The binder covers an exposed stretch of β-strand, together with the neighboring helices and loops, on the UPF0102 protein MCA0184 from Pseudomonadota. This surface mixes aliphatic side chains with arginines and glutamates. All structures and effects on binding described here are computational predictions, not laboratory measurements.

Target sequence: MAVSGSHRPLTGPQAESWTAEYLTARGLRLIERNYRCRLGEIDLVMAEGATLVFVEVRYRSGKRYGGALASVDRHKCRRLLATAQHYMVEHRVTGAVRLDVVAVSPGAAGPQAEWIRNAIEAQ

Starting nanobody (VHH) sequence: QLQLVESGGGLVQAGGSLRLSCTASGSTLRMGWFRQGPGKEREFVASIGWKDGTTVYVDSVKGRFTISRDNAKNTLYLQMNSLKSEDTAVYYCAADAVVPGNLKQHWGKGTRVTVSS

Here is the predicted structure of the unmutated complex.
């Protein structure tokens, strides 16, 4: 199954895998995929140095519909924050954390990304 | 203090196989292997998520190396097949774990692998 350079739209899990590779190439390390609890789910848990980075992956299989922030509503933001907090309590994290959004879209040369660091806290 | 103890290094002919082990003294989120060849920088080899089992490999080892874990024994493995001279390195076990409060990357002392022609 082709991930890069394909004209076919990515599935959600394929977009998450692509995003993990994209972020790894940019210096992050994968910690865990698809963390779930009763409060919600987080697509990727990554690390940048000692900072834990919770990543929401957004994918639209067609037309562009604005930036990464425009695709995350307030209810989703609340669930993401609650889920991140649950992760921190479970693993006793009190240090640096960040919530990022990566919007993945199709492109002529393969998938493209808009990466917004610290995207959720800004809202 | 999280401790990581590697074993299984040694001398092996090209084309041969070797299995490395690493036992952790506590809980981890993700474990993996790095290596440092003579006169080279330390490079990533492979990692595996402790809970989710998701693996990542550097391209140069895909198809030849297999990372795995035994959660009950808290032990990480690296099965290395079709070894080449360029695989000669000190192999380091690494883990991402939360030392109360903070995410931290922990390292073993390393185990030497020498691949001869």
């Amino acid at each position: 199954m082709a991930v890069s350079g394909s004209h076919r739209p990515l599935t959600g899990p394929q977009a998450e895998s692509w995003t993990a590779e994209y972020l790894t190439a940019r210096g992050l390390r994968l910690i865990e995929r698809n963390y779930r609890c009763r409060l919600g789910e987080i697509d990727l848990v990554m690390a940048e140095g000692a900072t834990l980075v919770f990543v929401e992956v957004r994918y639209r299989s067609g037309k562009r519909y604005g930036g990464a922030l425009a695709s995350v509503d307030r209810h989703k933001c609340r669930r993401l924050l609650a889920t991140a907090q649950h992760y921190m309590v479970e693993h006793r994290v009190t240090g640096a954390v960040r919530l990022d959004v990566v919007a993945v879209s199709p492109g002529a040369a393969g998938p493209q990304a808009e990466w917004i660091r610290n995207a959720i806290e800004a809202q | 203090q999280l401790q990581l103890v590697e074993s299984g290094g040694g001398l092996v002919q090209a084309g041969g196989s070797l299995r490395l082990s690493c036992t952790a003294s506590g809980s981890t989120l993700r474990m993996g292997w790095f290596r440092q060849g003579p006169g080279k920088e330390r490079e990533f080899v492979a990692s595996i998520g402790w809970k989710d089992g998701t693996t990542v490999y550097v391209d140069s080892v895909k198809g030849r190396f297999t990372i795995s874990r035994d959660n009950a024994k808290n032990t990480l493995y690296l099965q290395m097949n079709s070894l080449k001279s360029e695989d000669t390195a000190v192999y380091y076990c690494a883990a991402d774990a939360v030392v109360p409060g903070n995410l931290k990357q922990h390292w073993g002392k390393g185990t030497r692998v020498t691949v001869s022609s």

Residues are numbered sequentially along each chain, not by an antibody scheme. In the starting design, binder L29, R30 and D96 gather around target I31. Binder K51 and D96 form salt bridges with target E32 and R29, respectively, and binder D52 hydrogen-bonds to the backbone of target R33. Binder V98, G101, L103 and Q105, in CDR3, complete the interface. Each mutant is made from, and compared with, the best design so far.

## Mutant 1: L103F

L103F scores far below the starting design. Binder L103 rests against target A47, whereas the phenylalanine mutant cannot be placed on the target with confidence. The site may have room for a branched aliphatic side chain but not for a larger, rigid ring.

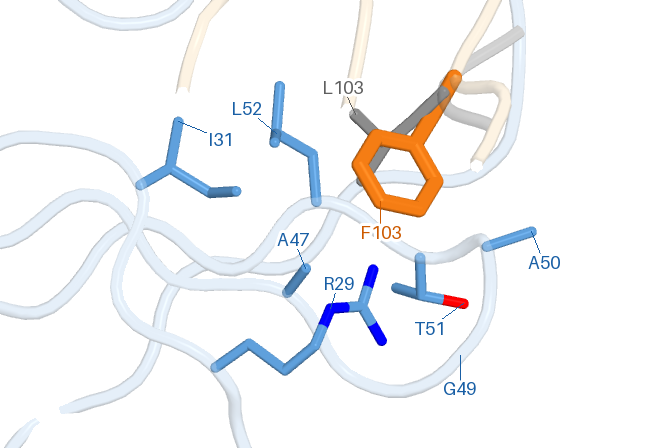
L103F overlaid on the earlier pose, with the old side chain in gray, the new one in orange and target residues, including A47, A50 and L52, in blue. The close-ups each come from a single predicted structure, whose polar contacts are dashed; the text goes by what most predictions agree on, which may be fewer bonds.

## Mutant 2: G101A

G101A is predicted to be strongly deleterious. The backbone of binder G101 hydrogen-bonds to that of target T94 and G95, and no reliable complex emerges with alanine. Such a close approach of main chains probably depends on the small size or conformational freedom of glycine.

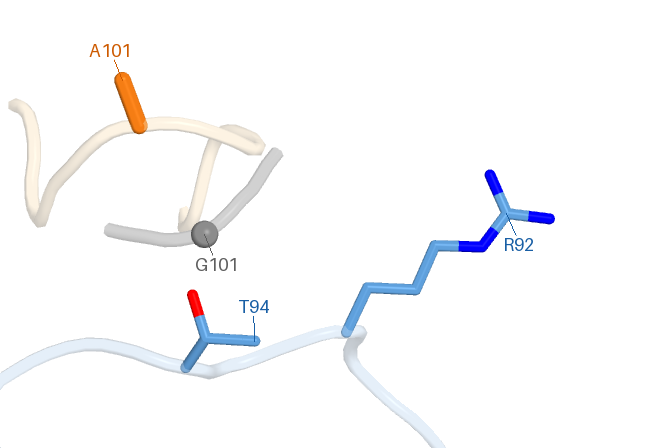
G101A overlaid on the earlier pose, beside target R92 and T94.

## Mutant 3: R30Y

Predicted affinity is higher with R30Y, and the substitution is carried forward. Binder R30 lies against target L30 and I31 and hydrogen-bonds to the L30 backbone. Tyrosine gives up that bond and lies against target R29 and L30, plausibly helping by placing a neutral ring instead of a positive charge beside R29.

The wider interface also shifts. Binder F44, T54 and V56 gain contacts with target T24, L30 and E21, respectively, while binder L29 and D96 lose target I31 and binder L103 loses target A47.

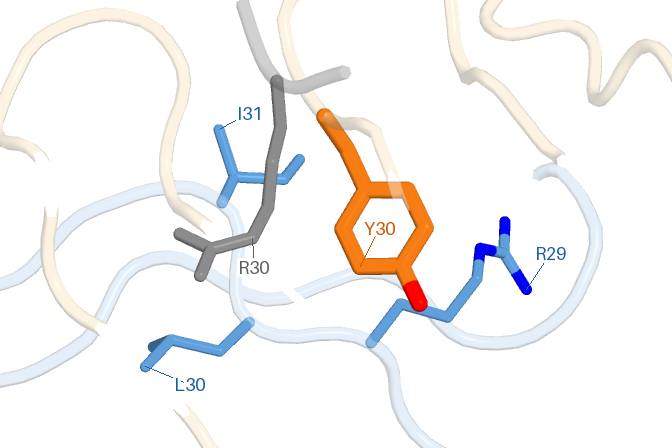
R30Y with target R29, L30 and I31.

## Mutant 4: K51A

The K51A mutant is expected to be a much weaker binder than the R30Y design. Alanine removes the amine that pairs with target E32, and the binding mode becomes uncertain. This suggests that the salt bridge, or the long side chain that presents it, helps to position the nanobody.

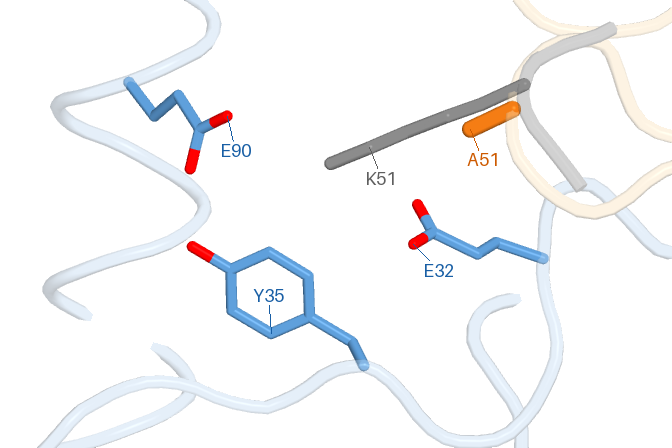
K51A superimposed on the earlier pose, near target E32, Y35 and E90.

## Mutant 5: D52Y

D52Y is markedly inferior by the score. Binder D52 sits against target E32 and accepts a hydrogen bond from the R33 backbone. Tyrosine only grazes these residues, and binder L29 loses its contact with target H91. A short carboxylate appears to reach the strand's backbone in a way that the bulky ring cannot.

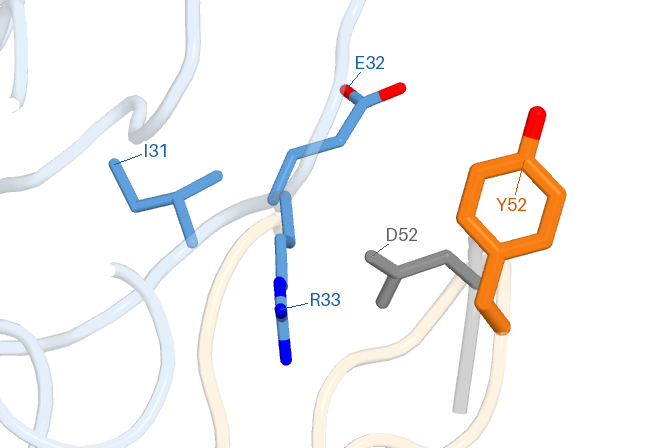
D52Y alongside target I31, E32 and R33.

## Mutant 6: K104E

K104E scores above the best design so far and is retained together with R30Y. Neither lysine nor glutamate makes a persistent contact with the target, but the adjacent binder L103 regains target A47. The benefit is presumably indirect, arising from CDR3 conformation or longer-range electrostatics.

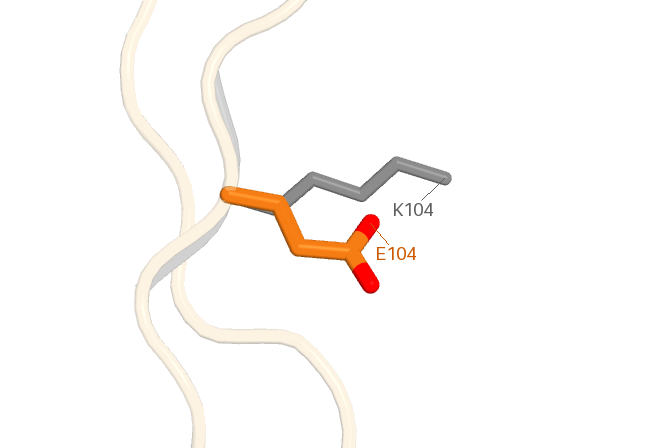
K104E, with no target residue near enough to be shown.

## Mutant 7: Y30K

With Y30K, predicted affinity is far lower. Lysine replaces the ring that covers target R29 and L30, and the mutant has no dependable docked arrangement. Repulsion from R29 would fit the earlier advantage of tyrosine over arginine, although charge alone does not explain why arginine supports a defined complex and lysine does not.

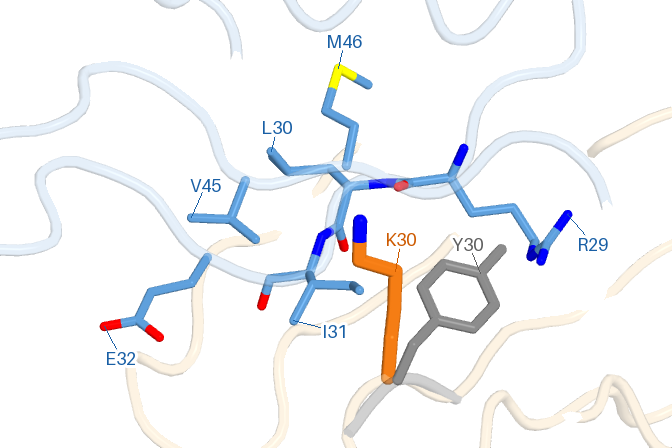
Y30K placed on the earlier pose, with target residues including R29, L30, I31 and E32.

## Mutant 8: Q105F

Q105F is predicted to be deleterious. Both side chains lie against target R29, but with phenylalanine, binder L29 separates from target H91 and binder L103 from target A47. The ring finds no new partner and may disturb the seating of the loops.

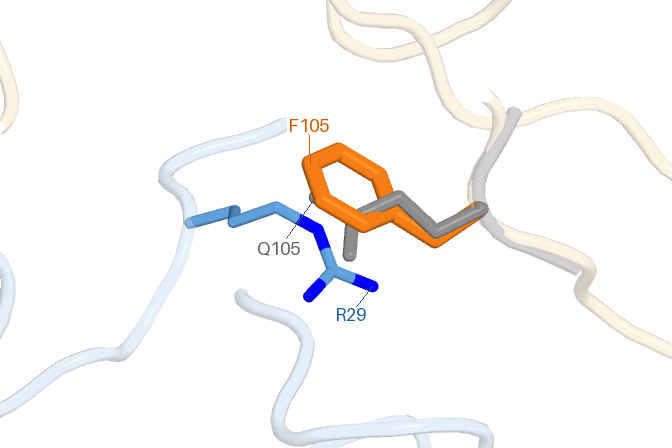
Q105F next to target R29.

## Mutant 9: D96I

D96I scores far below the best design so far. Binder D96 both rests against target R29 and forms a salt bridge with it, while the isoleucine mutant yields no trustworthy pose. A nonpolar side chain probably leaves the arginine without a countercharge within the interface.

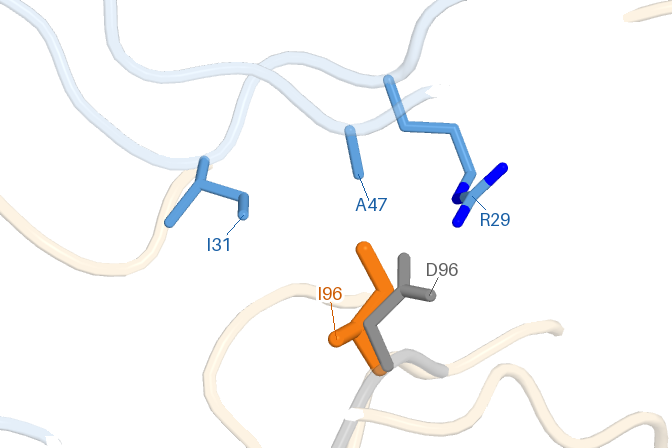
D96I overlaid on the earlier pose, with target R29, I31 and A47.

## Mutant 10: T54D

A much weaker binder is expected from T54D. Binder T54 touches target L30 and R33, and aspartate keeps only R33. Nearby, binder D52 loses both its contact with target E32 and its hydrogen bond to the R33 backbone, and binder L103 leaves target A47. A second carboxylate so close to D52 may distort CDR2, and it is a poor partner for a leucine.

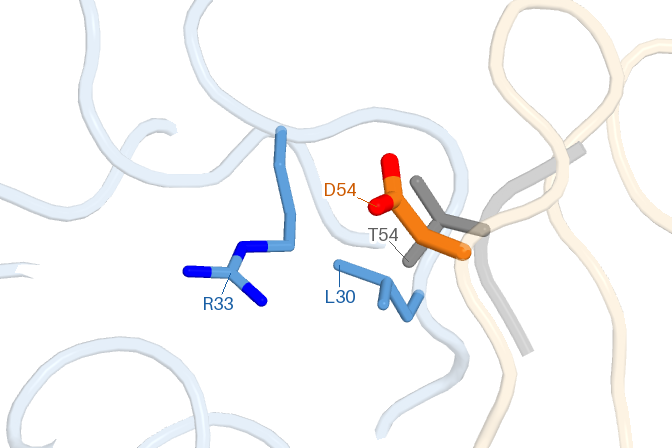
T54D with target L30 and R33.

## Mutant 11: V56W

By the score, V56W is greatly inferior. Binder V56 nestles against target E21 and T24 on a helix and L30 on the adjoining strand. With tryptophan the nanobody is no longer confidently positioned, most likely because the indole is too large for this junction.

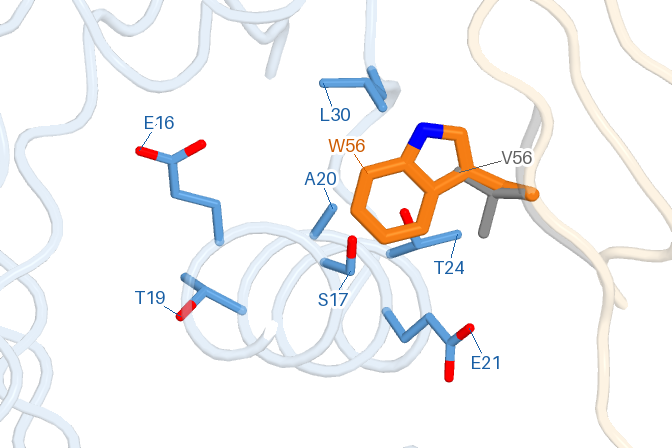
V56W superimposed on the earlier pose, among target residues including A20, E21, T24 and L30.

## Mutant 12: P100E

P100E is predicted to be beneficial and joins R30Y and K104E in the best design so far. Binder P100 has no lasting contact with the target, and glutamate merely brushes target T94, so the contacts do not account for the gain. One possibility is that removing the proline lets the neighboring binder G101 pair more easily with the target backbone.

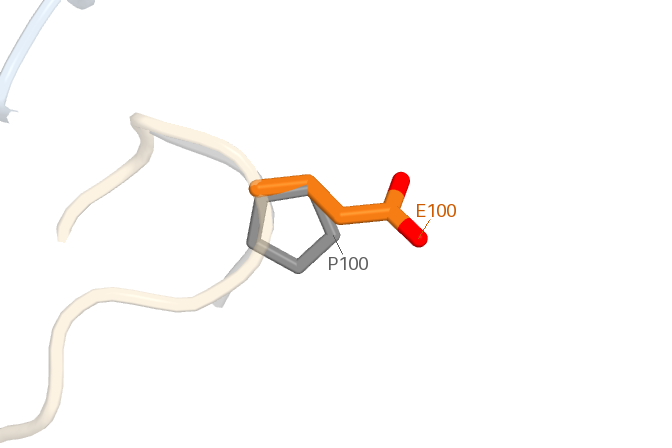
P100E, with no target residue close enough to appear.

## Mutant 13: Y30E

Predicted affinity is much lower for Y30E. Glutamate replaces the ring's packing against target R29 with a salt bridge and touches target L30 and I31. However, binder K51 loses a salt bridge that it makes with target E90 in the best design so far, and binder D52 loses contact with target E32. The new charge pair apparently cannot offset these losses and the missing aromatic surface.

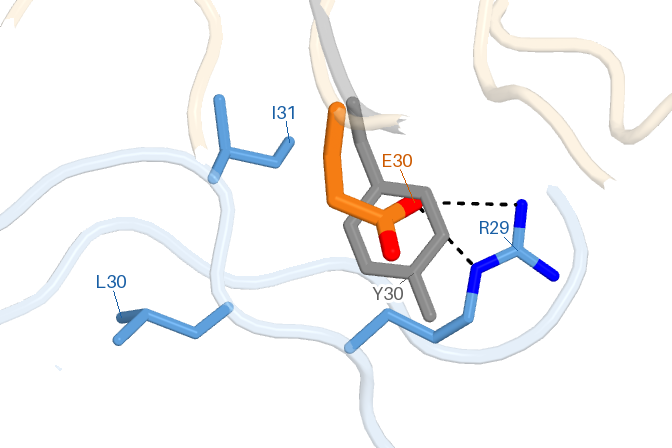
Y30E beside target R29, L30 and I31.

## Mutant 14: G49V

G49V is predicted to be roughly neutral and is not carried forward. Binder G49 only skims target L30 and I31, whereas valine makes fuller contact with both. That gain may be cancelled elsewhere, since binder L29 loses target I31, binder K51 its salt bridge with target E90, and binder D52 its contact with target E32.

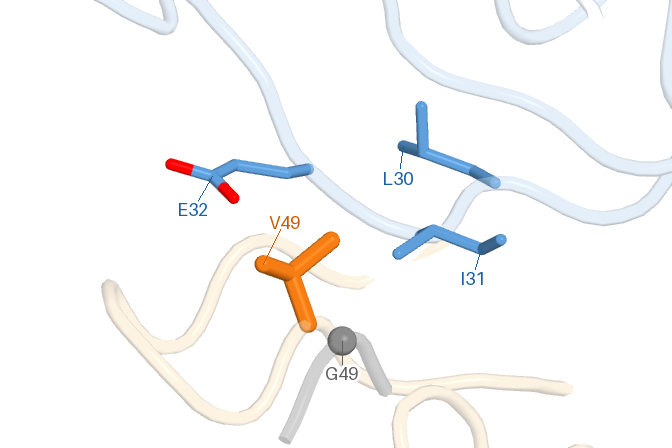
G49V near target L30, I31 and E32.

## Mutant 15: Q105L

The Q105L mutant scores below the best design so far. Leucine preserves the contact with target R29, but packing is lost between binder D96 and that arginine, and between binder K51 and target E32. Together with Q105F, this suggests that a polar amide suits the surroundings of R29 better than a hydrophobic group at this position.

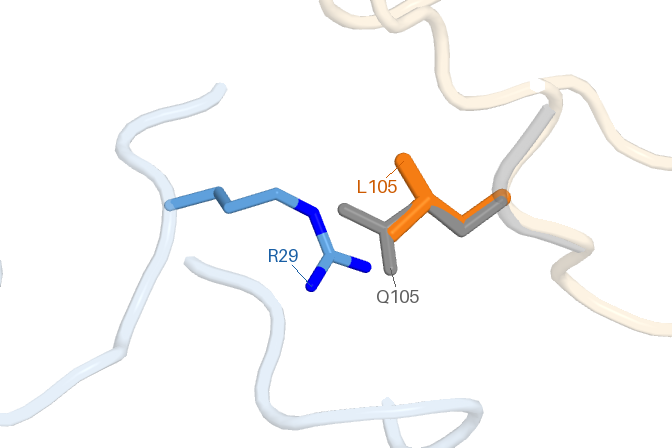
Q105L with target R29.

## Mutant 16: Y30W

Y30W scores about level with the best design so far, so tyrosine stays. Tryptophan keeps the contacts with target R29 and L30, and adds one with I31 and a hydrogen bond to the L30 backbone. As these additions bring no clear predicted benefit, the useful feature seems to be the aromatic face common to both residues.

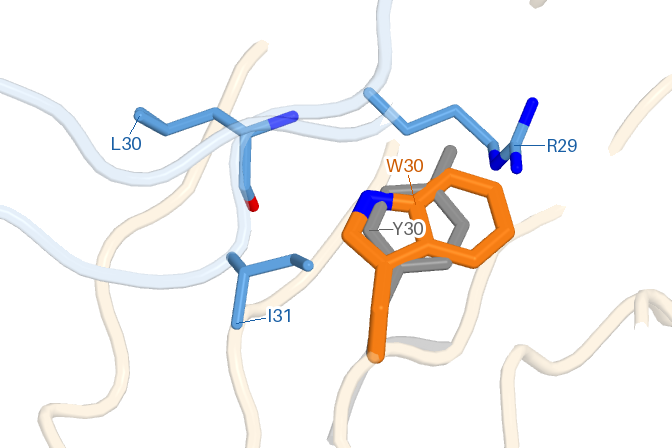
Y30W alongside target R29, L30 and I31.

## Mutant 17: V56D

V56D is expected to give a weaker binder. In place of valine's packing against target E21, T24 and L30, aspartate hydrogen-bonds to T24 but brings a negative charge close to E21. Target E32 also loses its salt bridge with binder K51 and ends up near the like charge of binder D52, while binder L29 parts from target I31. Repulsion and lost packing probably outweigh the new bond.

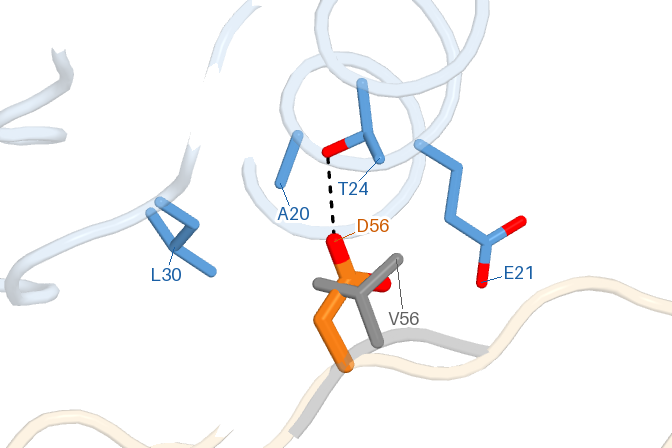
V56D with target A20, E21, T24 and L30.

## Final design and preferences of the target

The best design overall is R30Y+P100E+K104E, which scores far above the starting design and has a confidently predicted interface.

Final sequence: QLQLVESGGGLVQAGGSLRLSCTASGSTLYMGWFRQGPGKEREFVASIGWKDGTTVYVDSVKGRFTISRDNAKNTLYLQMNSLKSEDTAVYYCAADAVVEGNLEQHWGKGTRVTVSS

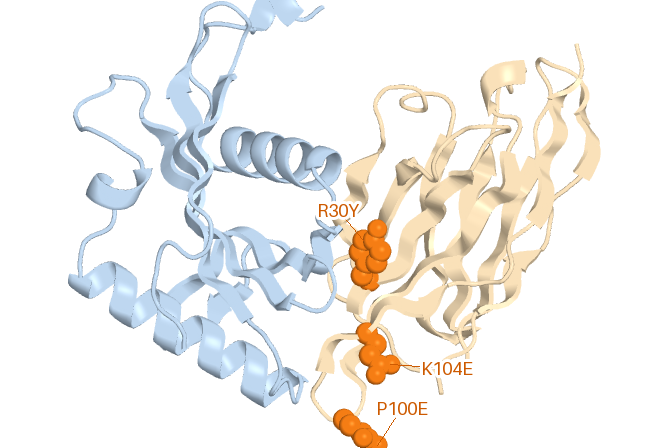
The final complex, with the target in pale blue, the binder in pale orange and the side chains introduced by R30Y+P100E+K104E as orange spheres.

The predictions favor a binder that covers the target strand from R29 to R33 with uncharged packing residues and specific polar partners. The packing comes from an aromatic residue at binder position 30, either tyrosine or tryptophan, and from the compact T54 and V56 against target L30. The polar partners are binder D96 for target R29, binder K51 for target E32 and E90, and binder D52 for the backbone of target R33. In CDR3, the predictions favor glycine at 101 for pairing with the backbone of target T94 and G95, leucine at 103 against target A47 and A50, and glutamine at 105. Glutamate is preferred to the starting residues at 100 and 104, despite little or no direct contact.

The predictions disfavor large rings at binder positions 52, 56 and 103, a charge of either sign at 30, aspartate at 54 or 56, hydrophobic replacements at 105, and even a methyl group at 101. They also argue against removing the charges at 51 and 96, and give no reward for an extra local contact that comes at the expense of those made by binder K51 and D52.